# Side-chain replacements in a minibinder against tRNA 5-hydroxyuridine methyltransferase

The target was the tRNA 5-hydroxyuridine methyltransferase of Heyndrickxia.

Target sequence: MNGPVEAYIEQLMQKKDPLFEEMASFAKSEHIPIMDPIGVETLCQLLRIQKPESVLEIGTAIGYSALKMADALPDVKIVTIEREEERVAQANAYFARTPLSRRIRLLKGDALSSDVIQKARELGPYDAIFIDAAKGQYRKFFDSFTPLLREKGCVYTDNVLFKGLVVQDFIAKKQVSNLVRKIRSYNEWLMQHEQFITAIFPVGDGLAVSMKR

Starting binder sequence: NDDDDRLLKWARKMLDSGDDDDERIVMYIAEFLLNEALDEPDPNSSSAKALRALVKRIRALLRENAERKAAR

Modelled complex:
């Protein structure tokens, strides 16, 4: 989406909750990447259509998307995973300020560790999985957690287009260009996956929506 | 090293554009590099230390940019 069209859409969106505005301002001032505003509203609308009873989120950060999903779906139960101590503390502080968090369980730890995977299994299964970890490990998260996905379940992956970097030549540090290649590889693999039908939406940072066949 | 200097020069150019999307890209690169350092088997390896140092420098550019915008 072009910048002027995105600005038009953002202007039409209503900002009704002071807590969400405070979280967005905090993330901006601390340079914490939270979901793009149009991206999170698109995710929430797709979830309203899907009507999941349970969601697994990989990448809590400060809890912005977890609280947004809880707000959008009044009966949903959310399990969310974060390994960074400071982010866990920040998320818990925000969770303490709203009744929305009664439906959110935060698991502290590395999502790819056997301990965290087992805890997520005990709280599962899930109707939706949201992968919000811009770390180039999308396929590992997908493979590790889709065994916990119910029939007719969906996987949502954020930041699959990296604001267009996926189609550009990049002459920077090799680890960054390797990130772009990992994202491209995930997109190609995901679009050819035999068990899921995937559409990639060019909204926000890029959102892939994968429906179990 | 030359790769780090290229990345920092590129990041400064992205931030000088004033485009919110460019700033988001720089933020995501810093987060990615921090996670690469956290994923290192030895957190005291020269590789892990170099990644954390690079992250600190990118975050300094982000703070500089935020201060510039606030002073507008």
């Amino acid at each position: 989406m072009n910048g002027p069209v995105e600005a038009y859409i953002e202007q039409l969106m209503q900002k009704k909750d002071p807590l969400f505005e405070e979280m967005a301002s905090f993330a901006k001032s601390e340079h914490i990447p939270i979901m793009d505003p149009i991206g999170v509203e698109t995710l929430c609308q797709l979830l309203r259509i899907q009507k999941p009873e349970s969601v697994l989120e990989i990448g809590t950060a400060i809890g912005y998307s977890a609280l947004k999903m809880a707000d959008a779906l009044p009966d949903v139960k959310i399990v969310t995973i974060e390994r960074e101590e400071e982010r866990v503390a920040q998320a818990n502080a925000y969770f303490a300020r709203t009744p929305l968090s009664r439906r959110i369980r935060l698991l502290k730890g590395d999502a790819l560790s056997s301990d965290v995977i087992q805890k997520a299994r005990e709280l599962g299964p899930y109707d939706a999985i949201f992968i919000d970890a811009a770390k180039g490990q999308y396929r590992k998260f997908f493979d590790s957690f889709t065994p916990l996905l119910r029939e007719k379940g969906c996987v949502y992956t954020d930041n699959v287009l990296f604001k267009g970097l996926v189609v550009q030549d990049f002459i920077a540090k090799k680890q960054v260009s390797n990130l772009v290649r990992k994202i491209r590889s995930y997109n190609e693999w995901l679009m050819q996956h035999e068990q899921f039908i995937t559409a990639i939406f060019p909204v926000g940072d890029g959102l892939a929506v994968s429906m179990k066949r | 090293n030359d790769d780090d200097d290229r990345l920092l020069k590129w990041a400064r150019k992205m931030l000088d554009s004033g485009d919110d999307d460019d700033e988001r890209i720089v933020m995501y690169i810093a987060e990615f590099l921090l996670n690469e350092a956290l994923d290192e088997p030895d957190p005291n390896s020269s590789s892990a230390k170099a990644l954390r140092a690079l992250v600190k420098r990118i975050r300094a550019l982000l703070r500089e940019n935020a201060e510039r915008k606030a002073a507008r």

Every structure and outcome below came from computational prediction, not from laboratory measurement.

1. The first step made the replacements F32L in helix 2 and R63L in helix 3 of the starting binder, the initial reference, and the modelled interface deteriorated sharply. F32 had rested against target K135, Q175 and L179, whereas leucine reached only L179. Binder E31 also lost its salt bridge to target R87. Position 63 merely grazed target H31 in either form, so removal of the aromatic ring was the likelier cause, although it was not tested alone. Neither replacement was kept.

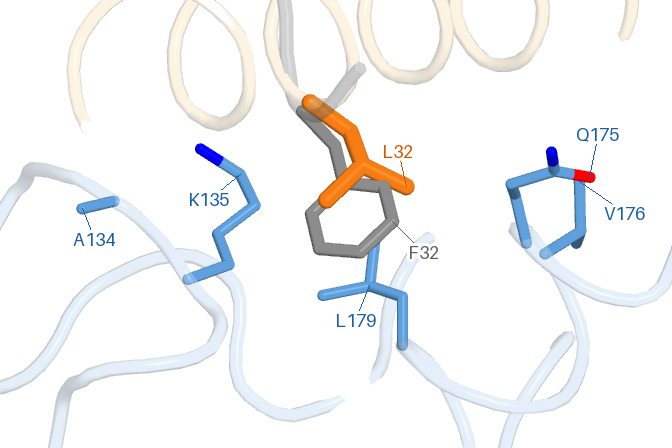
Binder F32L beside target K135, Q175 and L179, with the old side chain in gray, the new one in orange and target residues in blue. Throughout, dashed lines are the polar contacts of just the one model drawn; a bond that most other predictions lack is treated as absent in the text.

2. E31D and F32Y, both in helix 2, left the modelled interface essentially unchanged. The shorter D31 still touched target P33 but no longer paired with R87. Tyrosine gave up target K135 and Q175, as leucine had, while retaining L179 and adding a hydrogen bond to K182. Its ring, perhaps helped by that bond, apparently supplied what leucine could not. The starting design remained the reference.

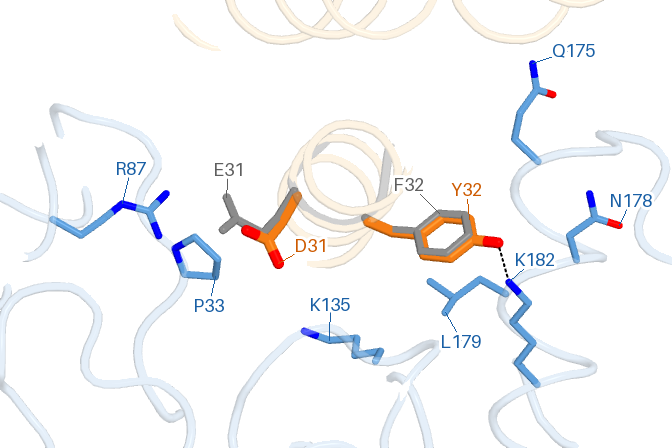
Binder F32Y and E31D with target P33, R87, L179 and K182.

3. The calculation favored M27I in helix 2 together with A66D in helix 3. Methionine had lain against target H31, and the branched isoleucine covered both H31 and P33. Aspartate formed a hydrogen bond to the same histidine, which alanine had scarcely reached. Binder E31 and N35 also gained contacts with target A134. Either the broader nonpolar contact or the new hydrogen bond could have been responsible, and both replacements entered the reference.

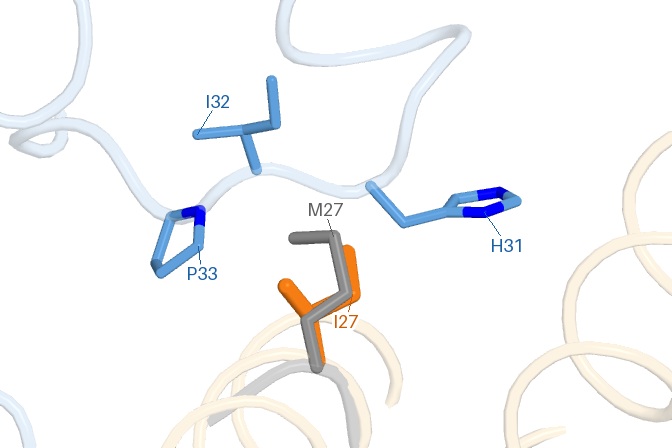
Binder M27I next to target H31, I32 and P33.

4. With R24D and D39E in helix 2, the modelled interface deteriorated. R24 had formed a salt bridge with target D205, a hydrogen bond to the I34 backbone and a contact with D36. Aspartate abandoned these to pair with target K163. At position 39, glutamate exchanged salt bridges to target R83 and K135 for one to K140 and a hydrogen bond to Q137. The binder shifted on the target, suggesting that the new pairings could not hold its former placement. The pair was discarded.

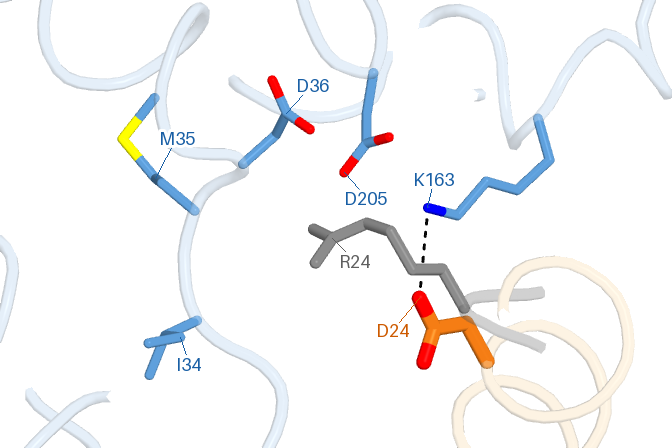
Binder R24D among target I34, D36, K163 and D205.

5. D21T and R24E, near the start of helix 2, were disfavored by the calculation. T21 still touched target K163 but lacked the aspartate's salt bridge to it and its contacts with M1 and N2. E24 paired with K163 at the expense of target I34, D36 and D205, and the binder again moved. Removing the like-charge approach between arginine and K163 thus seemed a poor exchange for the arginine's interactions. The reference stood.

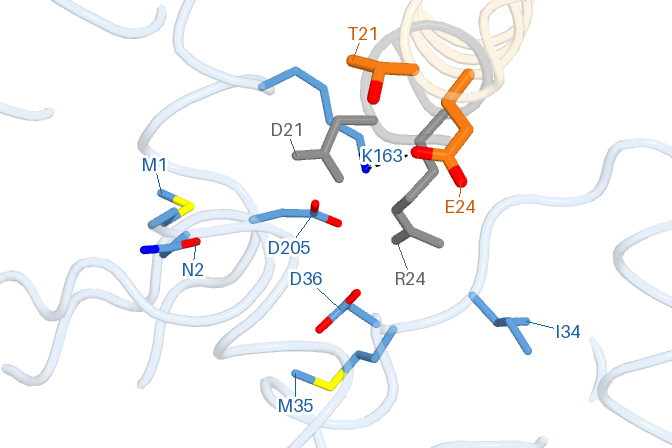
Binder R24E and D21T with target M1, N2, I34, K163 and D205.

6. Combining D19S, in a loop, with F32Y in helix 2 made no appreciable difference to the calculation. Position 19 had no persistent contact with the target before or after. Tyrosine again met target L179 and hydrogen-bonded to K182, while binder Y28 and I29 gained packing and N35 lost hydrogen bonds. The step was not carried forward, but it supported the inference that either aromatic residue suited position 32.

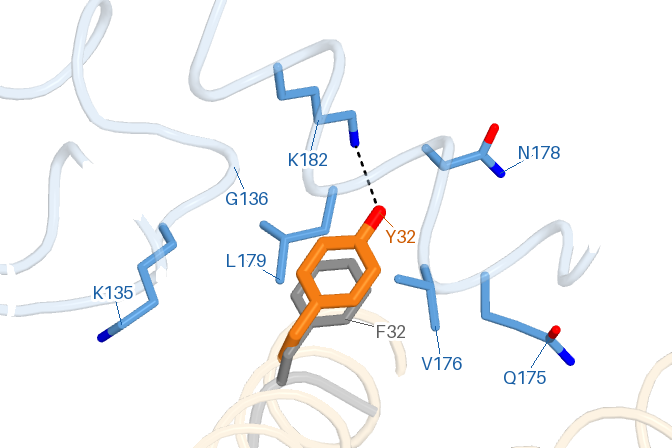
Binder F32Y near target K135, Q175, L179 and K182.

7. Y28Q and I29M were introduced in the middle of helix 2, and the modelled interface improved. Y28 had contacted target P33, N159 and F162 and hydrogen-bonded to D205; the smaller glutamine retained F162 and bonded to N159. Methionine extended the contact at position 29 from target V176 to Q175 as well, plausibly through its longer, flexible chain. In binder helix 1, D4 and L7 moved from target K173 to Q175, and D3 met K174. The two contributions could not be separated, and this design became the reference.

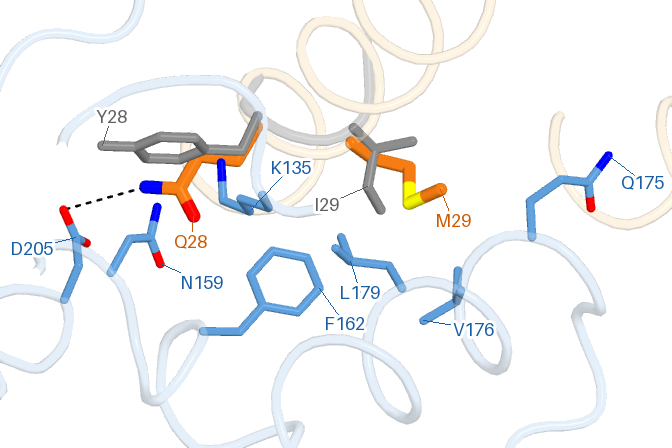
Binder Y28Q and I29M with target N159, F162, Q175, V176 and D205.

8. The helix 2 replacements I27E and M29Q were disfavored by the calculation. Glutamate gained a hydrogen bond to target H31 but surrendered isoleucine's contact with P33. Glutamine kept target V176 and lost Q175. Both put polar groups where hydrophobic side chains had met proline or valine, which probably suited those surfaces less well. Neither was retained.

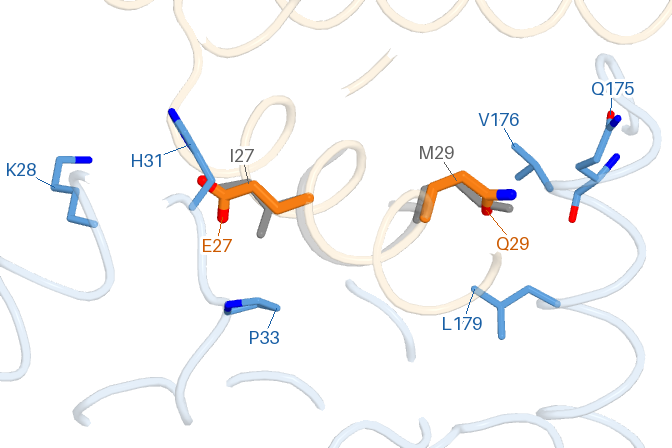
Binder M29Q and I27E with target H31, P33, Q175 and V176.

9. When the same positions received I27N and M29Y, the modelled interface deteriorated. Asparagine bonded to the backbone of target H31 but left P33. Tyrosine retained target Q175 and V176, added L179 and bonded to the Q175 backbone. However, binder D3, D4 and W10 lost interactions along target K173 to Q175. The bulky ring may have displaced helix 1, or the loss at P33 may have dominated. The reference was unchanged.

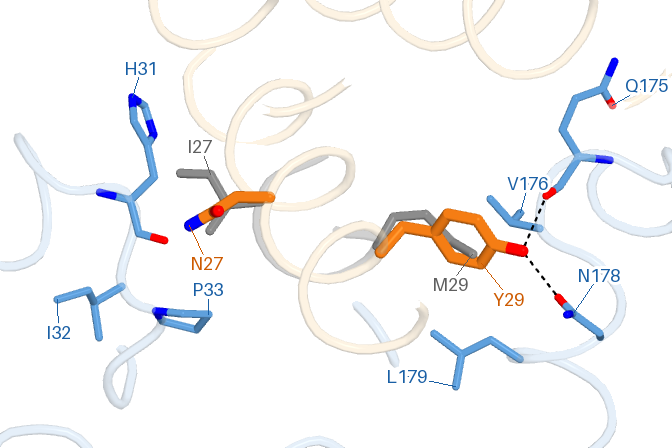
Binder M29Y and I27N beside target H31, P33, Q175, V176 and L179.

10. The calculation disfavored D21I with I25Y, both in helix 2. Isoleucine could not preserve the salt bridge from D21 to target K163 and made only glancing contact. I25 had fitted against target F162, K163 and L165; tyrosine bonded to the K163 backbone but lost L165. Binder W10 also parted from target V176. A compact aliphatic residue may have fitted this partly hydrophobic patch better, although the lost charge could have contributed. Both replacements were dropped.

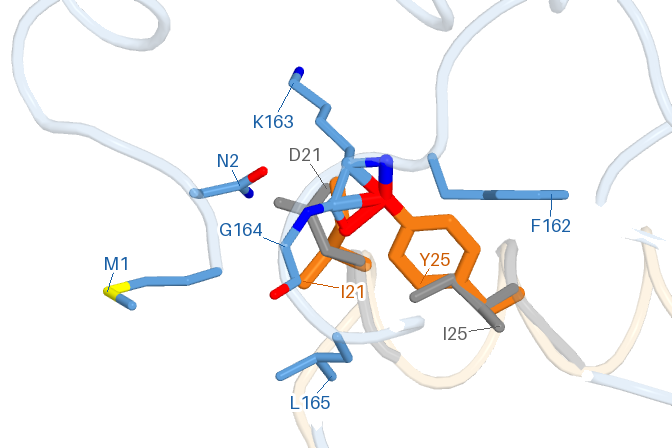
Binder I25Y and D21I with target N2, F162, K163 and L165.

11. R24E was next paired with D39N in helix 2, and the modelled interface deteriorated. E24 only touched target K163, forfeiting the arginine's interactions with I34, D36 and D205. N39 hydrogen-bonded to target R83 and Q137 but lacked the charge for the former R83 salt bridge. An acid at position 24 had now fared poorly with three different partners, pointing to loss of the arginine as the common cause. The reference was retained.

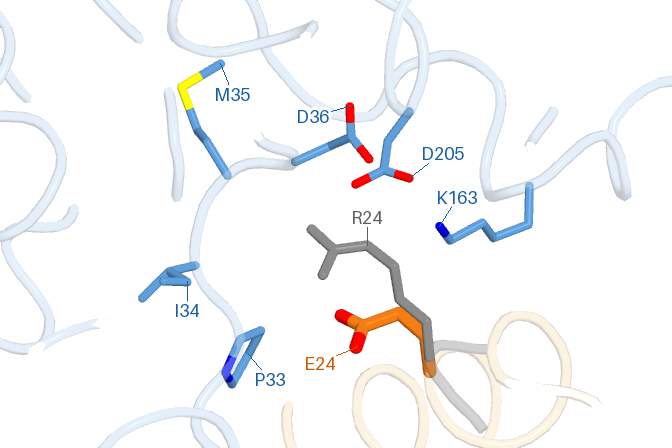
Binder R24E among target I34, D36, K163 and D205.

12. R6K in helix 1 and E31D in helix 2 were roughly neutral in the calculation. Either basic residue at position 6 only brushed target K173. Aspartate preserved glutamate's contact with target P33 while approaching the like-charged E84. As in step 2, the length of the acid at position 31 appeared to matter little, and the pair was not adopted.

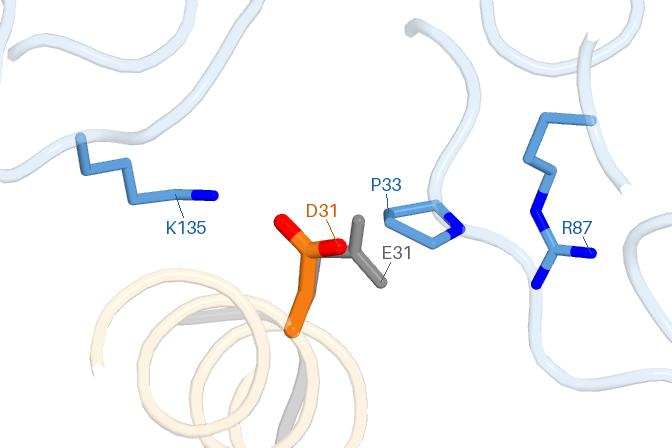
Binder E31D with target P33, R87 and K135.

13. After D3E in helix 1 and M29R in helix 2, the modelled interface deteriorated. D3 had formed a salt bridge with target K174, but glutamate found no lasting partner. Arginine kept target V176 and exchanged packing against Q175 for a hydrogen bond to its backbone. Binder D4 and W10 lost interactions with target Q175 and K173, respectively. A positive charge may have been unwelcome beside this lysine-rich stretch, though the broken salt bridge was also a plausible cause. The step was set aside.

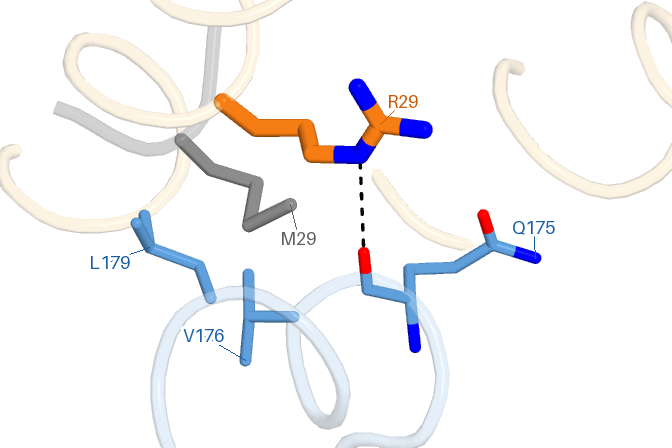
Binder M29R beside target Q175, V176 and L179.

14. L7F in helix 1 and L34F in helix 2 left the modelled interface about level with the reference. F7 added target V176 to leucine's contact with Q175, and F34 reached target E84, whereas L34 had lacked a regular partner. Binder D3 no longer packed against target K174. The contacts did not clearly explain why the added packing brought no benefit, and neither replacement was kept.

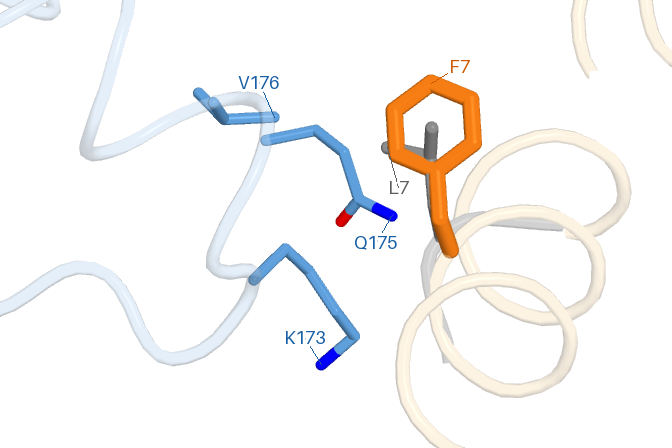
Binder L7F near target K173, Q175 and V176.

15. D21S and L34K, both in helix 2, were favored by the calculation. Serine relinquished the salt bridge to target K163 and only skimmed that residue and M1, while binder I25 lost target L165. Lysine turned the unengaged position 34 into a salt bridge with target E84, despite the nearby positive charge of R87. This pairing was the most evident explanation, although K34 was never tested alone. Both replacements were carried forward.

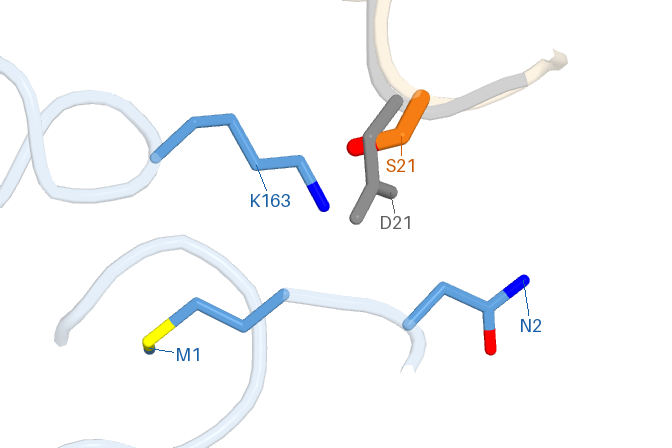
Binder D21S with target M1, N2 and K163.

The design from step 15 was the best overall, carrying D21S, M27I, Y28Q, I29M, L34K and A66D. The calculation favored it over the starting design by a large margin, and its interface was predicted with confidence.

Final binder sequence: NDDDDRLLKWARKMLDSGDDSDERIVIQMAEFLKNEALDEPDPNSSSAKALRALVKRIRALLRENDERKAAR

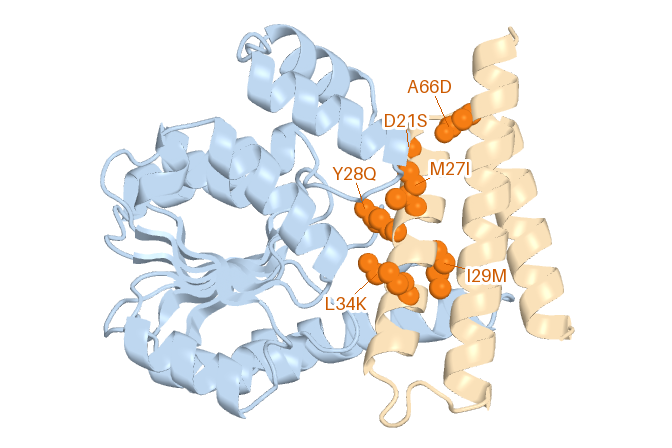
The whole final complex, with the target in pale blue, the binder in pale orange and side chains that differ from the start as orange spheres.

Taken together, the predictions favored an interface carried by binder helix 2. The best-supported preferences were arginine at position 24, engaging target D205 and the I34 backbone, and phenylalanine or tyrosine at 32, against target L179 and K182. Between them, the favored designs had isoleucine at 25 beside target F162, isoleucine at 27 over target H31 and P33, glutamine at 28 bonding to target N159 and D205, and methionine at 29 against target Q175, V176 and L179.

Around this core, the predictions favored complementary polar residues: binder K34 opposite target E84, D39 opposite target R83 and D66 beside target H31. Binder D3, D4, L7 and W10 held helix 1 along target K173 to V176. An acid at position 21 was dispensable, and position 31 accepted either acid.

The changes to avoid, by the same calculations, were an acid at 24, leucine at 32, polar residues at 27, tyrosine at 25, and glutamine, tyrosine or arginine at 29, even where they offered a new hydrogen bond or salt bridge. Because every replacement was made in a pair, these single-position preferences remain inferences.